User: The target is an ISL3 family transposase from Catenibacterium; the chain used may be only one domain of it.

Target sequence: MRNQYFPGAVLLCDSFHVIKNINKVLDDIRIKVGKRYQKDSTEYYLLKKFHFLILKNYNDIPFNKARYNKKLKRYIDYHQLLEIILSIDKELTEAYNLKEQYIAFNHYANSETCREWLSRIIQEYATSGITGFISLSGTLINWFDEICAS

Starting minibinder, the first template: MRSEEERRSDEERKRALVRQAQQLASMILELIRGGGDPELVKELRRRFNRVAFMLAKVEDRMRAQ

Modelled complex:
């Protein structure tokens, strides 16, 4: 793959870089949510220690054996941890679901489904009410043809 | 302490900007799907970017309170 700058700009339009930008927005929301909690709170602990679960593609989260978590005082695995972490904040949950929509598009879209599917994602992002995702919908619009050609 | 009127005004402005973004995205997507005028697409995209910028400013103001 030729890695080349457009005149006057650095813009990477492949799916890897789109996903990286989406995860940046998602992580910024996680950080914002964490700032609302005391540093010794359970919520802060979960958002900080297990943030890697939010940034990992859902299908890549391993099925681990439940282990005792001292802060939660219960046995818990990664999928249960993710569910608890997302439940801390509705905007965080929505942002996570918006990320997973693009992940599914990236894995399963083909030349016949790409334009309609990407159009739906752009509309979901634009109507989300989450500023970072509204901005990302503009990025997807700008590179619509390029994303569907890859 | 911010006034209830100021907070309500910011929320109304946010809702209006989200609606504008939705309308612009829908119009742009219809043109892209139908092979519409690329100059019109560029103009609508510029409007979309301005709406997104204004939305970020409103959200920053609401958060700073």
């Amino acid at each position: 793959m030729r890695n080349q700058y457009f005149p006057g700009a650095v813009l990477l339009c492949d799916s890897f870089h789109v996903i990286k930008n989406i995860n940046k927005v998602l992580d910024d929301i996680r950080i914002k949510v964490g700032k609302r909690y005391q540093k010794d709170s359970t919520e802060y602990y979960l958002l900080k220690k297990f943030h890697f679960l939010i940034l990992k593609n859902y299908n890549d989260i391993p099925f681990n054996k439940a282990r005792y978590n001292k802060k939660l005082k219960r046995y818990i695995d990664y999928h249960q941890l993710l569910e608890i972490i997302l439940s801390i904040d509705k905007e965080l949950t929505e942002a996570y679901n918006l990320k997973e929509q693009y992940i599914a598009f990236n894995h399963y879209a083909n030349s016949e489904t790409c334009r309609e599917w990407l159009s739906r994602i752009i509309q979901e992002y634009a109507t989300s009410g989450i500023t970072g995702f509204i901005s990302l919908s503009g990025t997807l619009i700008n590179w619509f043809d390029e994303i569907c050609a890859s | 302490m911010r006034s209830e009127e100021e907070r309500r005004s910011d929320e109304e402005r946010k809702r209006a900007l989200v609606r504008q973004a939705q309308q612009l995205a829908s119009m742009i997507l219809e043109l892209i799907r139908g092979g519409g005028d690329p100059e019109l697409v560029k103009e609508l995209r510029r409007r979309f970017n301005r709406v997104a910028f204004m939305l970020a400013k409103v959200e920053d103001r609401m958060r700073a309170q």

Every structure and every binding outcome discussed here is computed by a model, so none of it should be read as a laboratory result.

Take a first variant with two substitutions in the binder, Arg33→Leu on helix 1 and Ala52→Val on helix 2. Predict the consequence for target engagement.

Advisor: Probably stronger engagement. In the template, Arg33 forms a salt bridge with the target's Glu116, and Ala52 only grazes the target's Ile134. In the variant, Leu33 gives up that salt bridge and rests against target Arg115, while Val52 packs against target Ser135. Extra nonpolar surface at the two positions may help, but this variant can't say which substitution matters. Both are carried forward into the template.

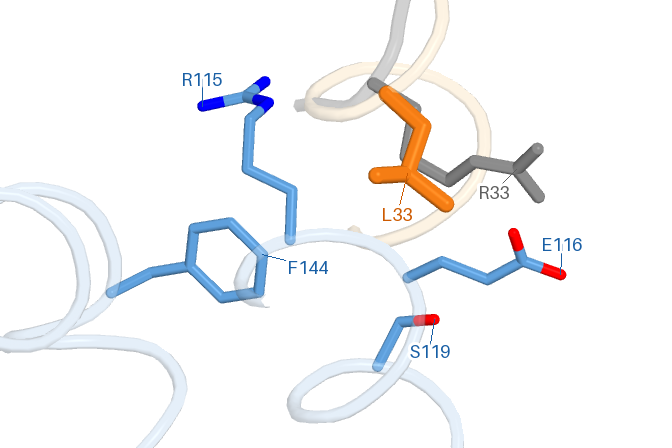
Arg33→Leu, with the old side chain in gray, the new one in orange, and target residues Arg115, Glu116, Ser119 and Phe144 in blue. These views use one predicted model apiece and draw its polar contacts as dashes; a bond that most other predictions lack is treated as absent in the text.

User: Next, Glu59→Asp on helix 2. True or false: this variant is predicted to bind the target less tightly than the template does.

Advisor: False; tighter binding is predicted. Glu59 hydrogen-bonds to the target's Thr131 and also packs on it. Asp59 keeps the hydrogen bond and the negative charge on a side chain one carbon shorter, but loses the steady packing. The contacts alone don't explain the gain. Asp59 joins the template.

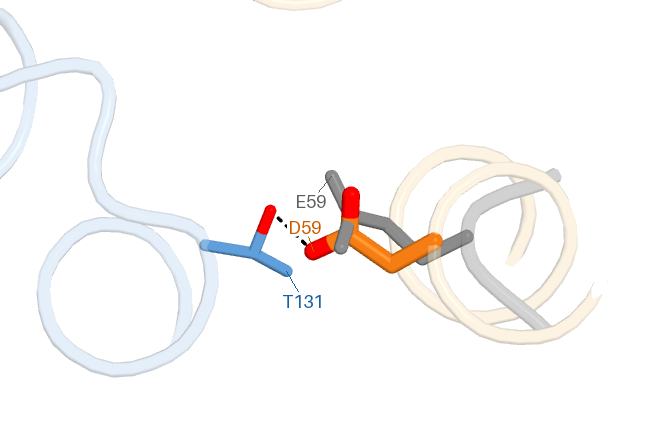
Glu59→Asp beside target residue Thr131.

User: Ile28 is on helix 1. Could Ile28→Ala weaken the predicted interaction with the target?

Advisor: Yes, it likely weakens it. Ile28 packs on the target's Ile141, one nonpolar side chain against another. Ala28 is much smaller and makes only slight contact there. Binder Phe48 picks up packing on target Ile134, but that evidently doesn't compensate. The likely reason is the lost contact with Ile141. The template keeps Ile28.

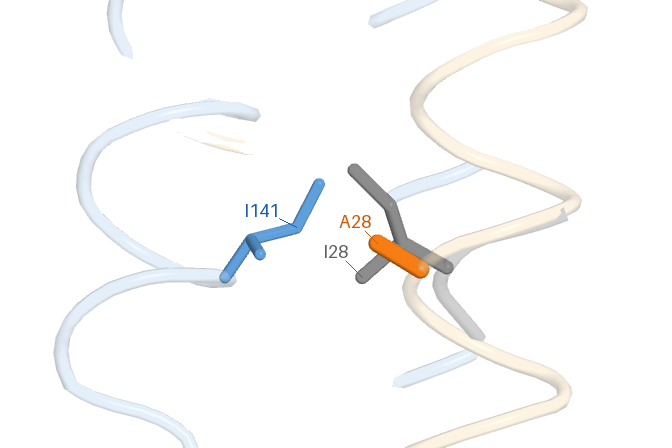
Ile28→Ala beside target residue Ile141.

User: Now a triple variant: Ile28→Val on helix 1, with Arg45→Glu and Asp59→Glu on helix 2. Predict the consequence for target engagement.

Advisor: Probably much weaker engagement. Val28 has only slight contact with target Ile141, where Ile28 packs firmly. Arg45 packs on the target's Ile141 and Asn142, and its side chain hydrogen-bonds to the backbone of Ile141. Glu45 keeps only the Ile141 packing from that set, though it gains a salt bridge with target Arg2. Glu59 still hydrogen-bonds to target Thr131 and packs on it again. Elsewhere, Leu33 loses packing on target Phe144, and Leu55 loses packing on target Ile134. Reversing the charge at position 45 may contribute, but with three substitutions together the blame can't be assigned. None is kept.

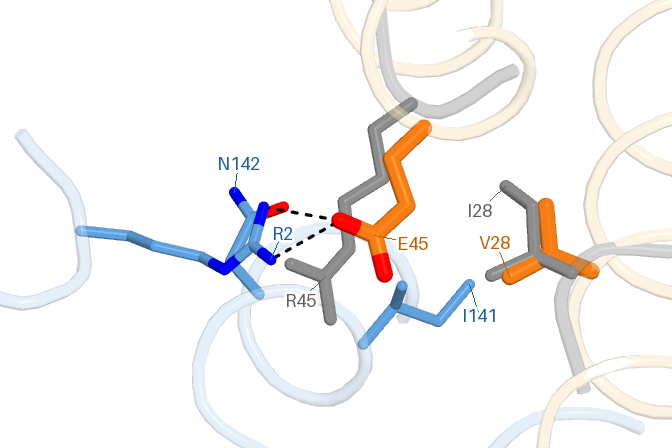
Arg45→Glu and Ile28→Val, with target residues Arg2, Ile141 and Asn142.

User: Consider Met54→Gln on helix 2. True or false: this variant is predicted to bind the target less tightly than the template.

Advisor: False; binding is predicted to be roughly equal. Met54 has no steady contact with the target, and neither does Gln54. Swapping a nonpolar side chain for a polar one probably matters little where neither meets the target. The template keeps Met54.

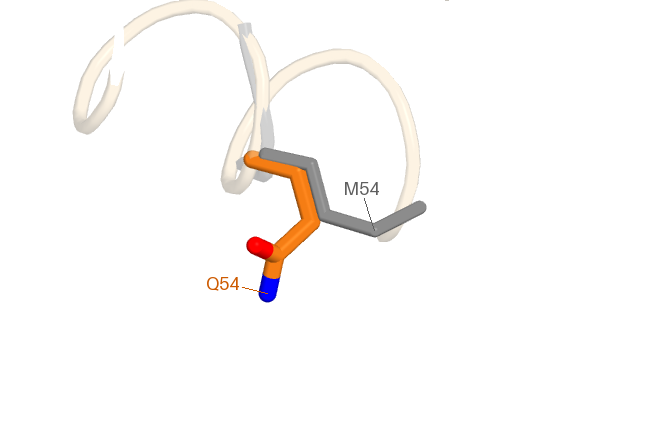
Met54→Gln, at a position with no target residue close enough to draw.

User: Could the pair Ser26→Gly on helix 1 and Phe48→Trp on helix 2 weaken the predicted interaction?

Advisor: Yes, and the predicted loss is large. In the template, Ser26 has no steady target contact, while Phe48 packs on the target's Gly138. For this variant the model can't place the binder on the target dependably, so the new contacts at both positions are unknown. Tryptophan is larger than phenylalanine and may not fit beside Gly138, but glycine can also loosen a helix, and the two effects aren't separated here. Ser26 and Phe48 both stay.

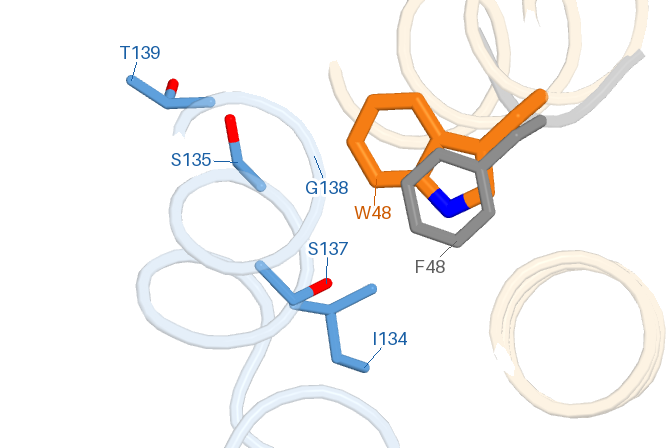
Phe48→Trp, with target residues Ile134, Ser135, Ser137, Gly138 and Thr139.

User: Val52 came in with the first variant. Predict the consequence of Val52→Ile for target engagement.

Advisor: Probably no change in engagement. Val52 packs on the target's Ser135, and Ile52 does the same. Around it, Phe48 gains packing on target Ile141 while Leu33 loses packing on target Phe144. The two side chains are both nonpolar and close in size, which probably explains the similar result. Val52 remains in the template.

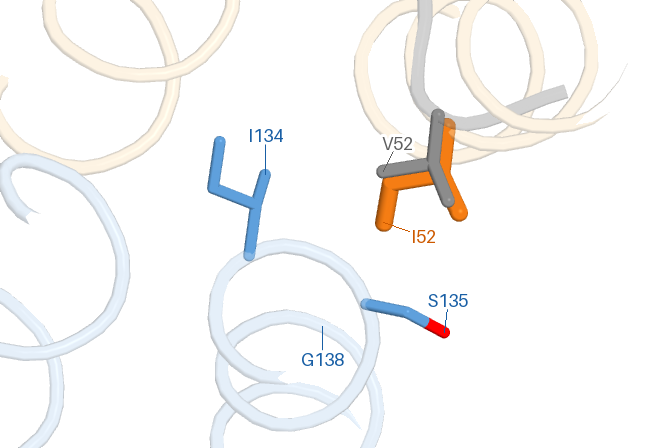
Val52→Ile, with target residues Ile134, Ser135 and Gly138.

User: Back to position 28 with a polar residue, Ile28→Ser. True or false: the variant is predicted to bind less tightly than the template.

Advisor: False; binding is predicted to be about equal. Ser28 still packs on the target's Ile141, as Ile28 does, and Phe48 gains packing on target Ile134. Serine is nearly as small as alanine, so size alone can't account for the difference between them. What separates the two models is that Ser28 retains the Ile141 contact and Ala28 mostly loses it. The template keeps Ile28.

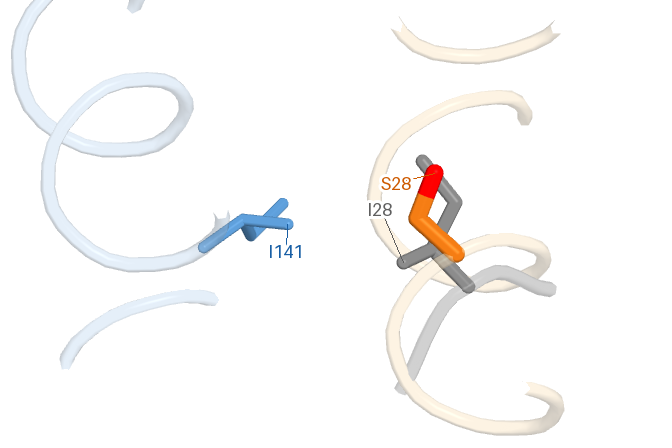
Ile28→Ser beside target residue Ile141.

User: One helical turn earlier is Ala25. Could Ala25→Val weaken the predicted interaction with the target?

Advisor: Unlikely; it should strengthen it. Ala25 makes only slight contact with the target's Ala126 and Ile141, whereas Val25 packs on both. Phe48 also gains packing on target Ile134, while Leu29 loses packing on target Phe144. The larger nonpolar side chain probably covers more of this nonpolar patch. Val25 is carried forward.

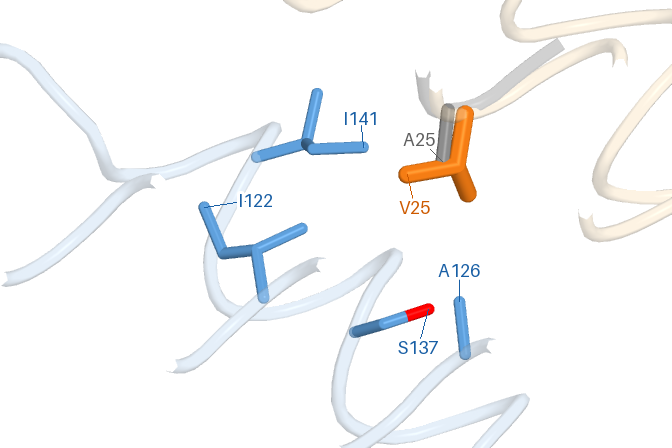
Ala25→Val, with target residues Ile122, Ala126, Ser137 and Ile141.

User: With Val25 in the template, predict the consequence of Phe48→Thr on helix 2.

Advisor: Probably much weaker engagement. Phe48 now packs on the target's Ile134 and Gly138. Thr48 has no steady contact with the target, and the packing that Val52 gains on target Ile134 doesn't make up for it. The likely cause is the loss of a large aromatic side chain from the interface. Phe48 stays.

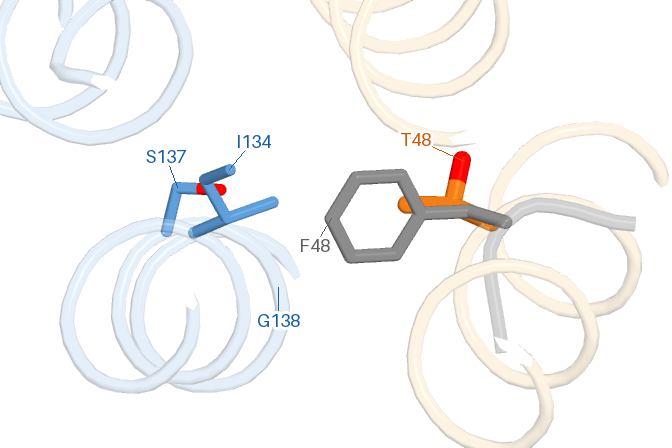
Phe48→Thr, with target residues Ile134, Ser137 and Gly138.

User: Now an aromatic residue at position 28. True or false: the Ile28→Tyr variant is predicted to bind less tightly than the template.

Advisor: True, and by a wide margin. Tyr28 still packs on the target's Ile141 and adds a hydrogen bond to target Asn142, yet Arg45 loses its own packing on Ile141. By count of contacts this looks like an even trade, so the contacts don't explain so large a loss. Tyrosine's bulk may disturb the fit in a way they don't show. Ile28 is retained.

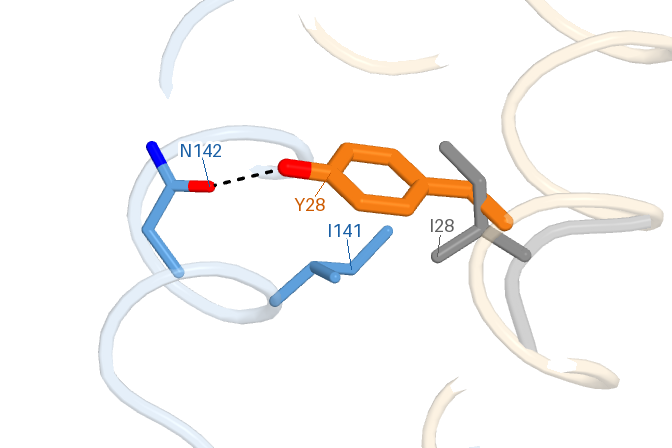
Ile28→Tyr, with target residues Ile141 and Asn142.

User: Could Val52→Phe on helix 2 weaken the predicted interaction with the target?

Advisor: Yes, it likely weakens it. Val52 packs on the target's Ser135. Phe52 keeps that contact and adds packing on target Thr131 and Ile134, so the model shows more contact but weaker predicted binding. The contacts don't explain this; one possibility is that the larger aromatic ring costs more in fit than it returns. Val52 stays.

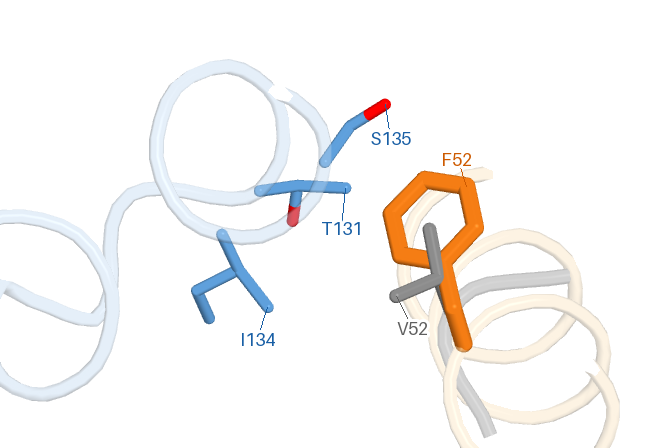
Val52→Phe, with target residues Thr131, Ile134 and Ser135.

User: Take three substitutions together on helix 1: Lys14→Trp, Val18→Ala and Gln22→Glu. Predict the consequence for target engagement.

Advisor: Probably stronger engagement. Lys14 only grazes the target's Gly129 and Thr131. Trp14 packs on both and on target Ile134, and it hydrogen-bonds to Thr131. Val18 packs on target Ile134, but Ala18 makes only slight contact. Glu22 packs on the target's Thr127 just as Gln22 does. Leu55 and Asp59 gain packing on target Thr131, while Phe48 loses its packing on Ile134. The broad aromatic side chain of Trp14 is a plausible source of the gain, but nothing here isolates it. All three substitutions enter the template.

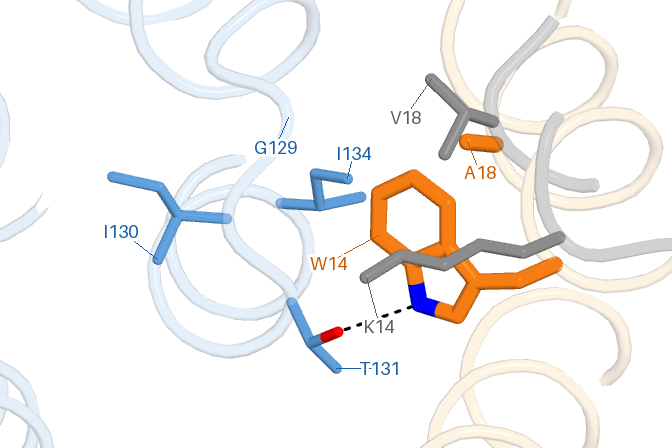
Lys14→Trp and Val18→Ala, with target residues Gly129, Ile130, Thr131 and Ile134.

User: Another triple: Val25→Asp on helix 1, with Phe48→Ser and Asp59→Glu on helix 2. True or false: it is predicted to bind less tightly than the template.

Advisor: True, it is predicted to bind far less tightly. Val25 packs on the target's Ala126 and Ile141. Asp25 keeps Ile141, touches target Ile122 and hydrogen-bonds to target Ser137, but loses Ala126. Phe48 packs on target Gly138, while Ser48 has no steady target contact. Glu59 keeps both the hydrogen bond to target Thr131 and the packing on it. Leu29 regains packing on target Phe144, and Asn49 gains a hydrogen bond to target Asn142. Losing the aromatic ring at position 48 probably hurts, as it appears to with threonine, but the shares of the three aren't separable. None is kept.

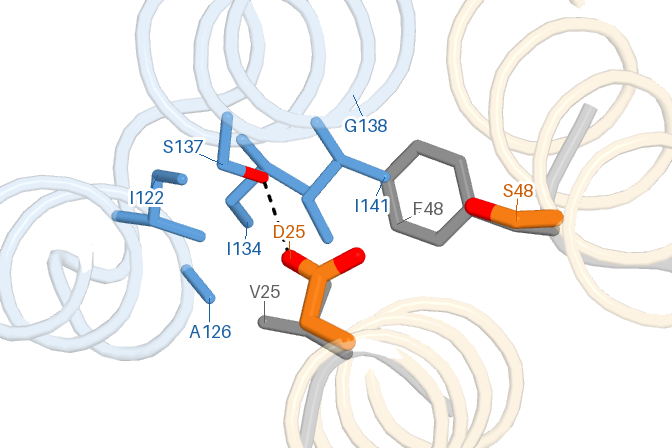
Val25→Asp and Phe48→Ser, with target residues Ile122, Ala126, Ile134, Ser137, Gly138 and Ile141.

User: Could Leu33→Arg, which restores the starting residue on helix 1, weaken the predicted interaction?

Advisor: Yes, it likely weakens it. Leu33 packs on the target's Arg115. Arg33 finds no steady target contact in this template, not even the salt bridge to target Glu116 seen in the starting design. Placing a positive charge near the positively charged Arg115 may be part of the reason. This single substitution supports leucine at position 33 on its own account. Leu33 stays.

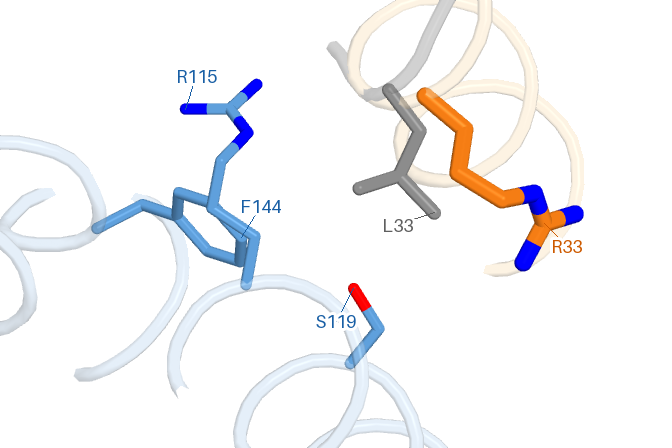
Leu33→Arg, with target residues Arg115, Ser119 and Phe144.

User: Predict the consequence of Ala56→Glu on helix 2.

Advisor: Probably stronger engagement. Ala56 only grazes the target's Thr131, while Glu56 hydrogen-bonds to target Ser135. Trp14 loses its packing on Thr131 in this model. A polar side chain long enough to reach the serine probably accounts for the gain. Glu56 is carried forward.

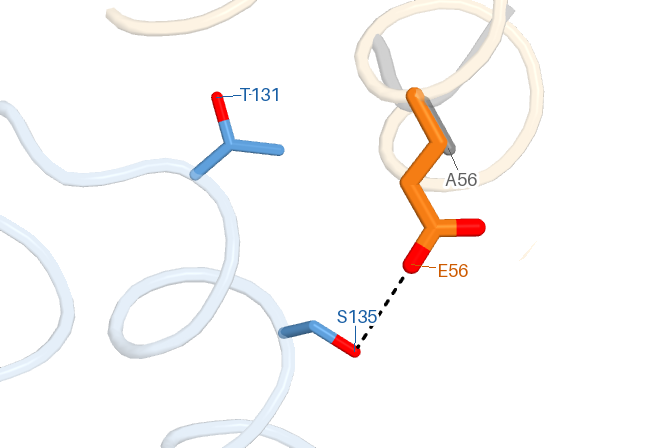
Ala56→Glu, with target residues Thr131 and Ser135.

User: Which design is the overall best, and what does this target want from a binder?

Advisor: The best is the template with Glu56 added, predicted to bind far more strongly than the starting design.

Final design: MRSEEERRSDEERWRALARQAEQLVSMILELILGGGDPELVKELRRRFNRVVFMLEKVDDRMRAQ

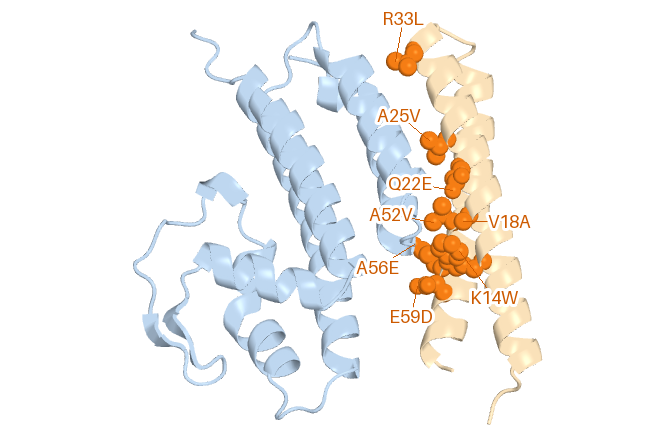
The whole final complex, with the target in pale blue, the binder in pale orange, and the side chains that differ from the start as orange spheres.

The predictions favor a mostly nonpolar face along both binder helices, with polar groups placed where the target offers partners. On helix 1, position 25 favors valine against target Ala126 and Ile141. Position 28 needs to keep its contact with Ile141 without bulk: isoleucine and serine serve about equally, alanine is weaker, and tyrosine is much weaker. Position 33 favors leucine over arginine beside target Arg115. Trp14 packs on target Gly129 and Ile134 and hydrogen-bonds to Thr131, but its benefit was never separated from that of Ala18 and Glu22.

On helix 2, position 48 calls for phenylalanine next to target Gly138. Threonine alone is much weaker there, and the variants carrying tryptophan or serine also fare badly, though with other substitutions present. Position 52 suits a mid-sized nonpolar side chain, valine or isoleucine, and phenylalanine is too much. Glu56 and Asp59 supply hydrogen bonds to target Ser135 and Thr131. Arg45, which packs on target Ile141 and Asn142, is best left in place, although its replacement by glutamate was tried only in company.

What to avoid, on these predictions, is removing the aromatic ring at 48, putting large aromatics at 28 or 52, and returning a positive charge to 33. Added contacts are no guarantee either, since Tyr28 and Phe52 both gain some and are still predicted to bind less well.